Editing a minibinder against an ATP synthase subunit

The target is the ATP synthase F1 complex delta/epsilon subunit N-terminal domain-containing protein from the Parcubacteria group.

Target sequence: MKLTIAKIDKILFSGEAESVTVPGRAGEMTILAHHMPLITTLKEGTITVKQKEGEPVEYPLSSGFLEVGKNETVILV

Starting binder sequence: NLYHLHQARIALGNAVFIKTDILNYRSNLKKAKKSGDKKGAAKFKKLIKENNKEVKVAVKKTLKAIKIAKKPHPDSPELFKAMLRIVKRIQTQ

Here is the predicted structure of the unmutated complex.
């Protein structure tokens, strides 16, 4: 899936991801390709991006928002 | 410029929070109707109406703040595209 993680003044991640794990309002959740449409707030924690190859990449998060579309997922931190 | 971007982010966060509540109330309304809980159904209908008005105000505030933060950073206008994508989700979902 196409994943964008953006701060207010820069892009932290932009590319293909196998999954992204986020601290959702109701608890930790993992977003895969073709996930149903979703919008939610994110609480304090860590965003974990799993790519097809290489080690997972982590991004610290104090607050943010998640929007899941058909082929694209956006996280604003 | 960063001040207005920050104001847009704050306003958007408020709109997302209100929308998340509306979606939860809709789920609870369905449960109340299914179980015959007329008191609960009336409660959630009222909450949905009130919060729908609030989210419209929050969206208007967000769009105004985005317009004021009119200068894209050298990195990309992708931040504004992401914000507008989220606003569209709030309005259509």
């Amino acid at each position: 899936m196409k994943l964008t993680i953006a701060k207010i003044d820069k892009i932290l991640f932009s590319g293909e991801a196998e999954s992204v794990t986020v601290p959702g309002r109701a608890g930790e959740m993992t977003i895969l390709a073709h996930h149903m449409p979703l919008i939610t707030t994110l609480k304090e924690g860590t965003i974990t991006v799993k790519q097809k190859e290489g080690e997972p990449v982590e991004y610290p998060l104090s607050s943010g928002f998640l929007e899941v579309g058909k082929n694209e997922t956006v996280i604003l931190v | 410029n960063l001040y207005h971007l920050h104001q847009a982010r704050i306003a958007l966060g408020n709109a997302v929070f209100i929308k998340t509540d509306i979606l939860n109330y809709r789920s609870n309304l369905k449960k109340a109707k299914k179980s015959g809980d007329k008191k609960g159904a009336a409660k959630f209908k009222k909450l949905i109406k009130e919060n729908n008005k609030e989210v419209k105000v929050a969206v208007k505030k967000t769009l105004k703040a985005i317009k004021i933060a009119k200068k894209p950073h050298p990195d990309s206008p992708e931040l504004f595209k992401a914000m507008l994508r989220i606003v569209k989700r709030i309005q259509t979902q």

Every structure and outcome here is computed rather than measured, so take each as a plausible guess.

The binder's Arg9 lies against the target's Ile8 and Phe65 and hydrogen-bonds to its Ser63 and Val77, while Gly13 grazes that phenylalanine and Leu79 meets that isoleucine. Would editing arginine 9 to lysine, glycine 13 to threonine and leucine 79 to isoleucine give us a better predicted binder than the start?

Result: No, a worse one. The candidate cannot be placed on the target with confidence, so contacts offer no explanation.

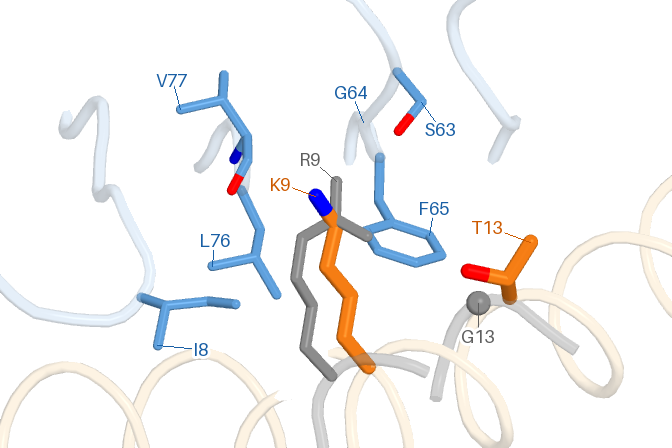
Arginine 9 to lysine and glycine 13 to threonine near the target's Ile8 and Phe65, with old side chains gray, new ones orange and target residues blue. Only one of the repeated predictions is pictured each time, with dashes for its possible hydrogen bonds; the description keeps to bonds found in a majority of the models.

The binder's Lys19 just brushes the target's Ile39, and its own His73, in a loop, has no lasting partner. If we edit lysine 19 to glutamine and histidine 73 to phenylalanine, does predicted binding go down?

Result: Yes, it drops. Again no reliable pose emerges, and the cause stays open.

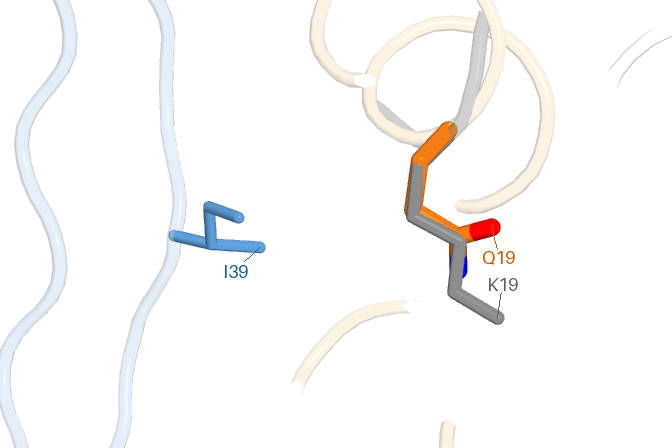
Lysine 19 to glutamine beside the target's Ile39.

In what direction, if any, would arginine 9 to glutamine move predicted binding? Recall that this first-helix arginine reaches the target's Ile8, Ser63, Phe65 and Val77.

Result: Downward. Glutamine keeps the packing on the target's Phe65 and the bond to its Val77 backbone but loses its Ile8 and Ser63, probably through shorter reach.

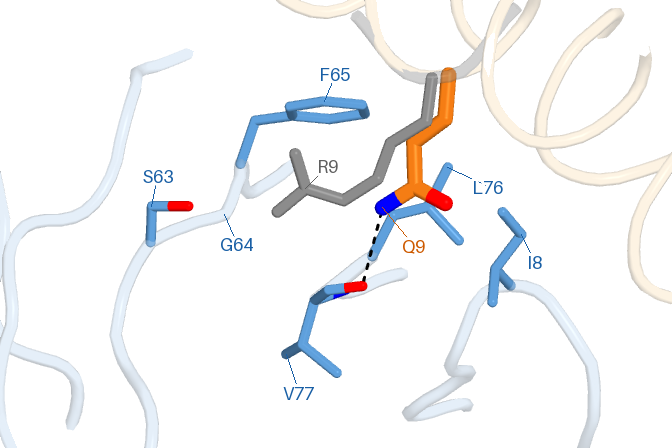
Arginine 9 to glutamine among the target's Ile8, Ser63, Phe65 and Val77.

The binder's Ala82, on the third helix, hardly reaches the target's Val74, and the binder's terminal Gln93 skims the target's Pro37 and Ile39. Would combining arginine 9 to glutamine, alanine 82 to leucine and glutamine 93 to leucine give a better predicted binder?

Result: Yes, a far better one, which becomes the running best. Leu82 settles on the target's Val74 and Leu76, and Leu93 on the target's Pro37, Leu38 and Ile39. Since the glutamine edit alone hurts, the leucines probably bring the gain by covering nonpolar surface, though we cannot separate their shares.

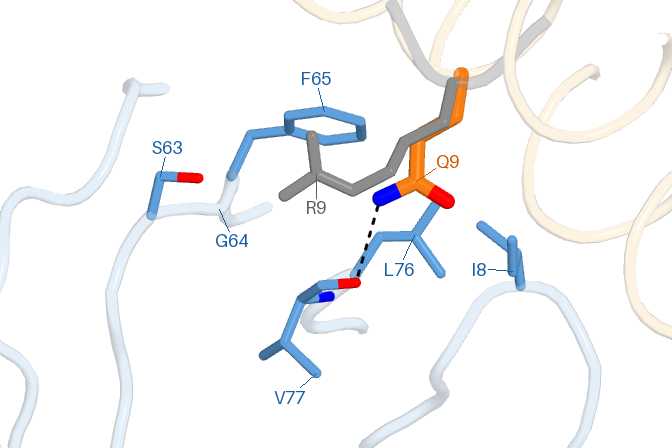
Arginine 9 to glutamine, with the target's Ile8, Phe65 and Val77.

The binder's Asn24 lightly touches the target's Arg25, and its own Leu93 covers the patch we just met. If we edit asparagine 24 to serine and leucine 93 to arginine, does predicted binding fall?

Result: Yes, it drops. Neither new residue holds a contact, and a charged arginine is likely a poor cover for that nonpolar patch.

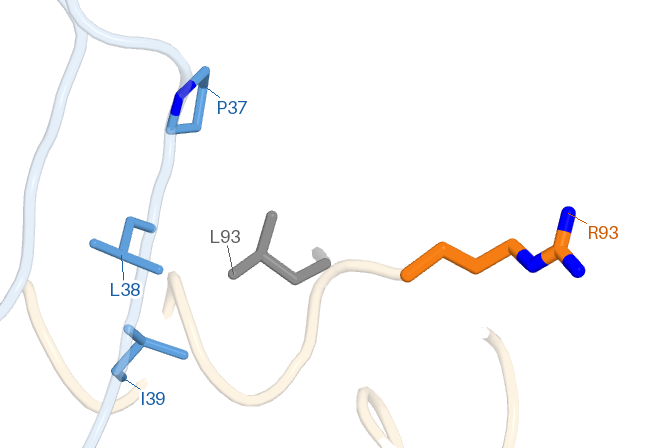
Leucine 93 to arginine by the target's Pro37, Leu38 and Ile39.

On the first helix, His6 rests on the target's Ile8, and Gly13 grazes the target's Thr41 and Phe65. Which way, if any, would histidine 6 to arginine with glycine 13 to leucine move modelled binding?

Result: Sharply downward. Arg6 still meets the target's Ile8, and Leu13 presses on the target's Phe65. Perhaps leucine crowds a spot where the helix needs to lie close, but the contacts do not establish that.

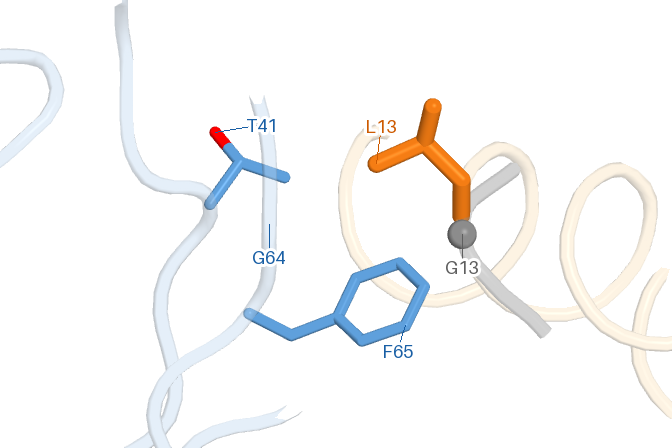
Glycine 13 to leucine near the target's Thr41 and Phe65.

The binder's His6 still rests on the target's Ile8, and its own Asn24 barely reaches the target's Arg25. Would histidine 6 to arginine with asparagine 24 to glutamate give a better predicted binder?

Result: Yes, and both edits carry forward. Arg6 keeps the histidine's partner, while Glu24 forms a salt bridge with the target's Arg25, the likeliest source of the gain. That Arg6 is tolerated here also points to Leu13 as the previous candidate's trouble.

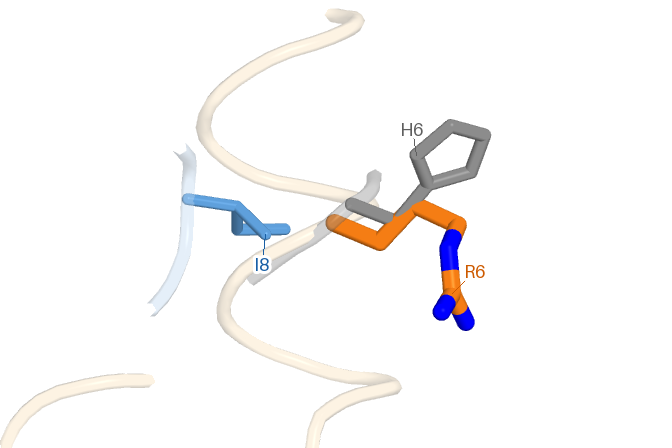
Histidine 6 to arginine beside the target's Ile8.

The binder's loop residue Ser76 makes no steady contact, and its Ile86 lies on the target's Glu67 and Leu76. If we edit serine 76 to lysine and isoleucine 86 to valine, does predicted binding go down?

Result: No, it goes up, and we keep both. Lys76 hydrogen-bonds to the backbone of the target's Asp9, and Val86 sits against the target's Phe65 and Glu67. The new bond or an easier fit for the smaller side chain could be responsible.

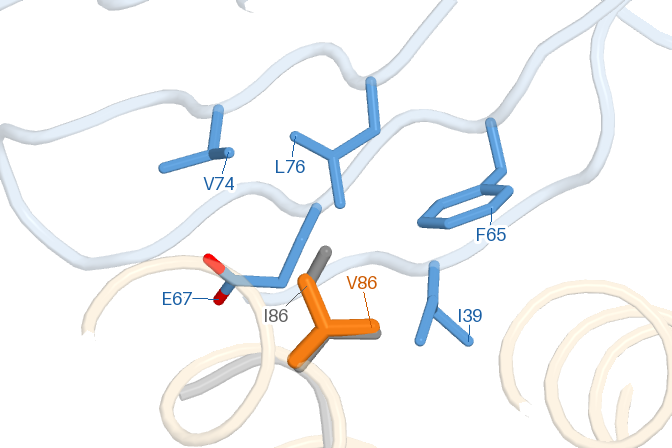
Isoleucine 86 to valine among the target's Phe65, Glu67 and Leu76.

The third helix's Met83 now only skims the target's Leu76. In what direction, if any, would methionine 83 to tyrosine move computed binding?

Result: Upward, and the edit joins the running best. The broad ring packs against the target's Leu76, and the binder's Leu2 and Leu79 gain contact with the target's Ile8. Better nonpolar packing seems to outweigh the loss of the binder's Lys76 hydrogen bond.

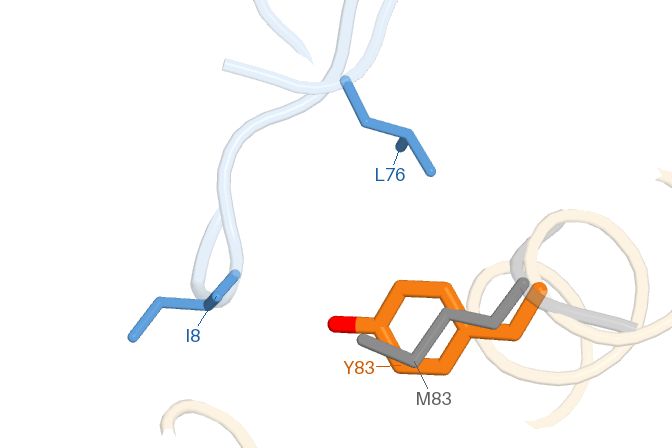
Methionine 83 to tyrosine near the target's Ile8 and Leu76.

The binder's Val16 nestles among the target's Ile39, Thr40, Thr41 and Phe65, while its own Lys76 brushes the target's Ile8 and Asp9. Would valine 16 to proline with lysine 76 to alanine give a better predicted binder?

Result: No, a far worse one, with no dependable pose. Proline cannot donate a backbone hydrogen bond, so it plausibly distorts the first helix just where it meets the target.

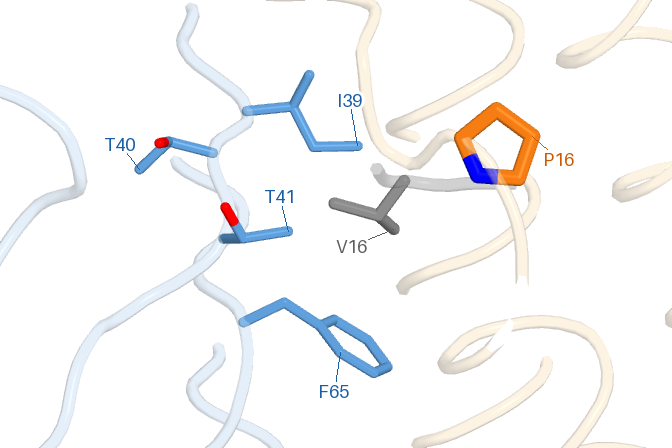
Valine 16 to proline, laid onto the earlier design's pose, by the target's Ile39, Thr40, Thr41 and Phe65.

The binder's Tyr83 covers the target's Leu76, and its own Val86 meets the target's Phe65 and Glu67. If we edit tyrosine 83 to leucine and valine 86 to isoleucine, does modelled binding fall?

Result: Yes, it drops. Leu83 scarcely reaches the target's Leu76. Ile86 now touches that residue, but apparently does not make up for the missing ring.

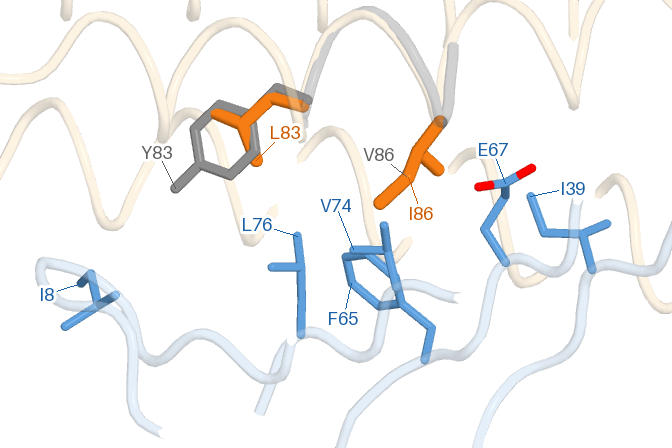
Tyrosine 83 to leucine and valine 86 to isoleucine near the target's Phe65, Glu67 and Leu76.

A turn beyond Val86, the binder's Arg89 lies across the target's Pro37 and Ile39 and forms a salt bridge with its Glu67. Which way, if any, would valine 86 to phenylalanine with arginine 89 to histidine move predicted binding?

Result: Downward. Phe86 spreads further, adding the target's Ile39, Leu66, Val74 and Leu76, but His89 reaches only the target's Glu67, with a hydrogen bond replacing the salt bridge. That loss, or crowding by the phenyl ring, may outweigh the wider contact.

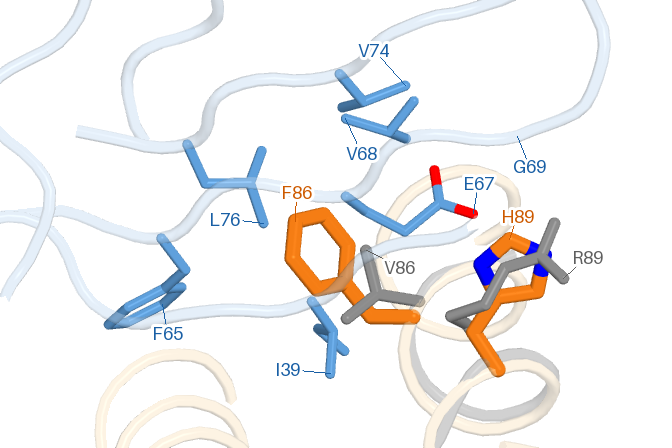
Valine 86 to phenylalanine and arginine 89 to histidine by the target's Ile39, Phe65 and Glu67.

The binder's Arg85 forms salt bridges with the target's Glu67 and Glu72, bonds to the latter's backbone and touches the target's Val74. Would arginine 85 to leucine give a better predicted binder?

Result: No, a roughly equivalent one, so the running best stands. Leu85 merely rests on the target's Glu72, while the binder's Arg89 gains a bond to the target's Val68 backbone. That bond may compensate, or the bridges may be worth little in competition with water.

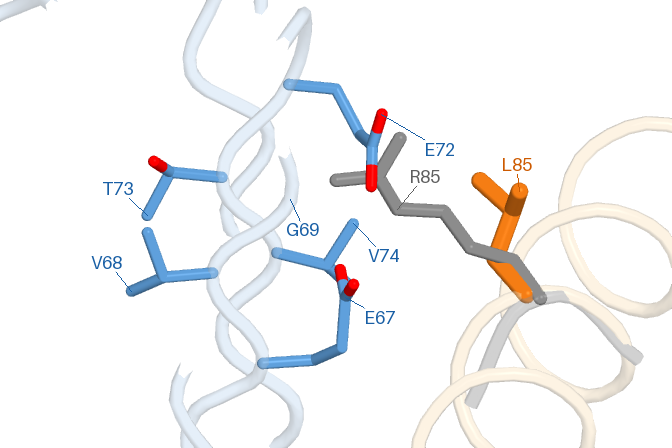
Arginine 85 to leucine near the target's Glu67, Glu72 and Val74.

On the first helix, Leu5 contacts the target's Ile8 and Leu12 the target's Phe65. If we edit leucine 5 to tryptophan and leucine 12 to tyrosine, does computed binding go down?

Result: Yes, steeply. Both rings keep those partners, and Tyr12 adds the target's Leu76 and a hydrogen bond to its Glu67. Yet the binder's Leu2, Gln9 and Thr20 lose contacts, suggesting that the bulk unsettles the helix.

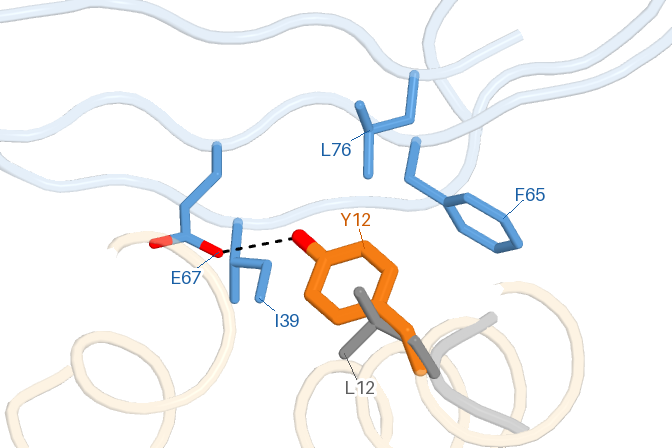
Leucine 12 to tyrosine among the target's Phe65, Glu67 and Leu76.

The binder's Lys19 now lies along the target's Ile39, and its own Asp21 forms a salt bridge with the target's Arg25. In what direction, if any, would lysine 19 to valine with aspartate 21 to tryptophan move predicted binding?

Result: Far downward. The short Val19 hardly reaches the target's Ile39, and Trp21 finds no stable partner. Losing the charge pair and the packing may both matter.

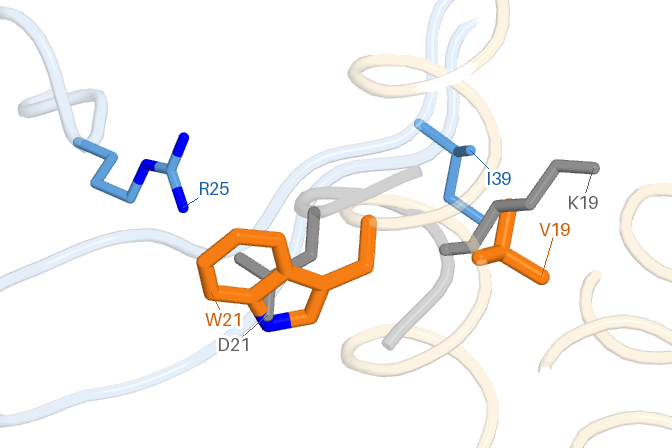
Lysine 19 to valine and aspartate 21 to tryptophan by the target's Arg25 and Ile39.

Return to the binder's Arg85, paired with the target's Glu67 and Glu72. Would arginine 85 to proline give a better predicted binder?

Result: No, a worse one. Proline only grazes those glutamates. Because leucine gives up the same bridges at no clear cost, strain in the third helix is the likelier cause.

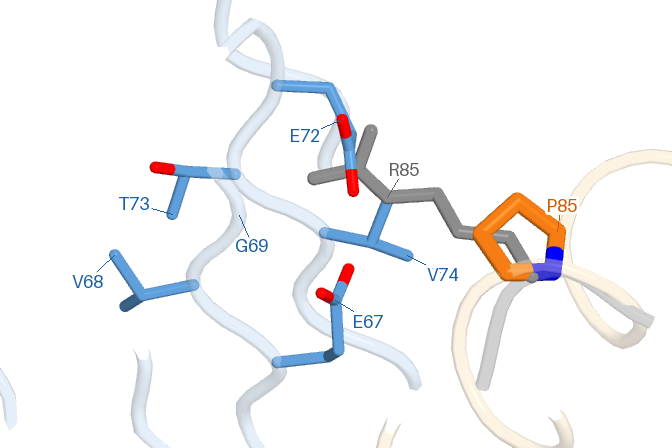
Arginine 85 to proline near the target's Glu67 and Glu72.

The binder's Leu12 meets the target's Phe65, Tyr83 the target's Leu76, and Arg89 the target's Pro37, Ile39 and Glu67. If we edit leucine 12 to glutamine, tyrosine 83 to methionine and arginine 89 to methionine, does modelled binding fall?

Result: Yes, a long way. Gln12 keeps its partner, but Met83 loses its hold and Met89 only touches the target's Glu67, with no charge to pair with it. Any of the edits could contribute.

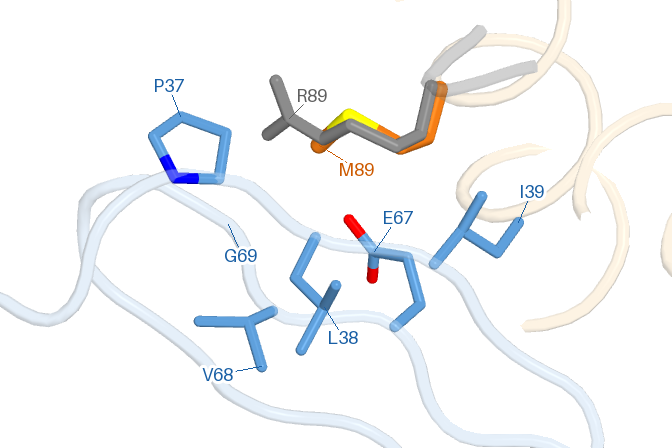
Arginine 89 to methionine by the target's Pro37, Ile39 and Glu67.

Now take the binder's Arg89 alone, with those same partners. Which way, if any, would arginine 89 to leucine move predicted binding?

Result: Far downward. Leucine still touches the target's Glu67 but loses the salt bridge, along with the target's Pro37 and Ile39. This position appears to need both length and positive charge, which also fits the histidine and methionine candidates.

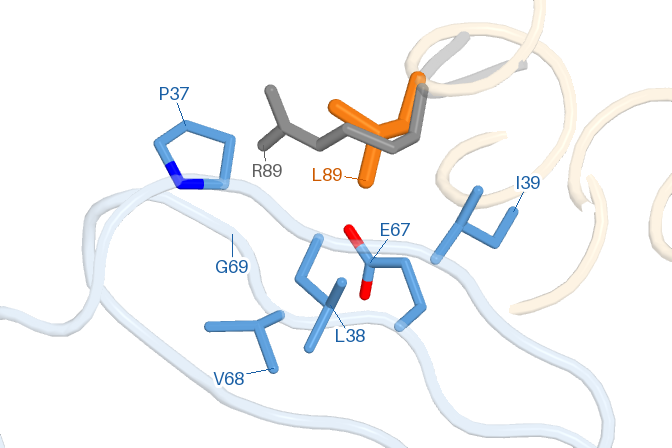
Arginine 89 to leucine by the target's Pro37, Ile39 and Glu67.

The binder's Leu82 rests on the target's Thr4 and Val74. Would leucine 82 to glutamate give a better predicted binder?

Result: No, a worse one. Glutamate keeps only the target's Val74, and its charge probably sits poorly against that nonpolar side chain.

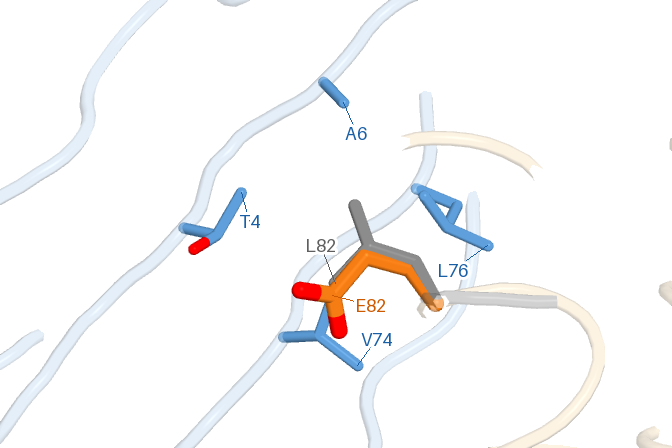
Leucine 82 to glutamate near the target's Thr4, Val74 and Leu76.

The overall best design carries histidine 6 to arginine, arginine 9 to glutamine, asparagine 24 to glutamate, serine 76 to lysine, alanine 82 to leucine, methionine 83 to tyrosine, isoleucine 86 to valine and glutamine 93 to leucine. It is predicted to bind far better than the start, with a confidently modelled interface.

Final binder sequence: NLYHLRQAQIALGNAVFIKTDILEYRSNLKKAKKSGDKKGAAKFKKLIKENNKEVKVAVKKTLKAIKIAKKPHPDKPELFKLYLRVVKRIQTL

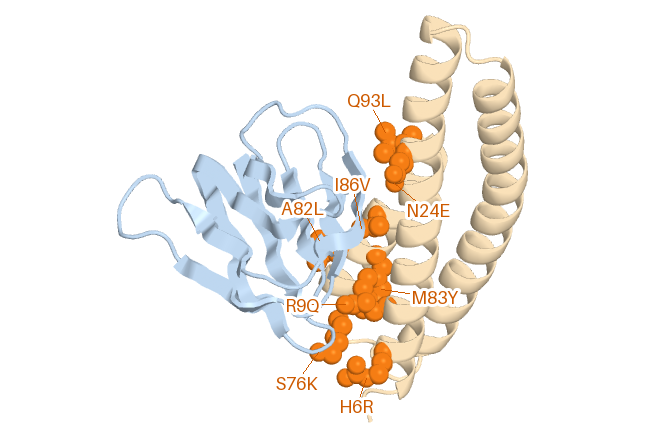
The final complex, with the target pale blue, the binder pale orange and side chains that differ from the start as orange spheres.

So what does this target want from a binder? The predictions favor nonpolar cover for its strands and their edges: leucine at binder position 82 on the target's Val74, tyrosine at 83 on its Leu76, and leucine at 93 on its Pro37, Leu38 and Ile39. Modest side chains, the binder's Leu12, Val16 and Val86, surround the target's Phe65, though these positions are only tested alongside other edits.

The predictions also favor particular charge pairs. The clearest is the binder's Arg89 with the target's Glu67, followed less certainly by acids at binder positions 21 and 24 facing the target's Arg25. The bridges of the binder's Arg85 appear dispensable. The predictions disfavor proline in either contacting helix and charge at binder positions 82 or 93, and they probably disfavor extra bulk around positions 5, 12 and 13, even where it adds contacts.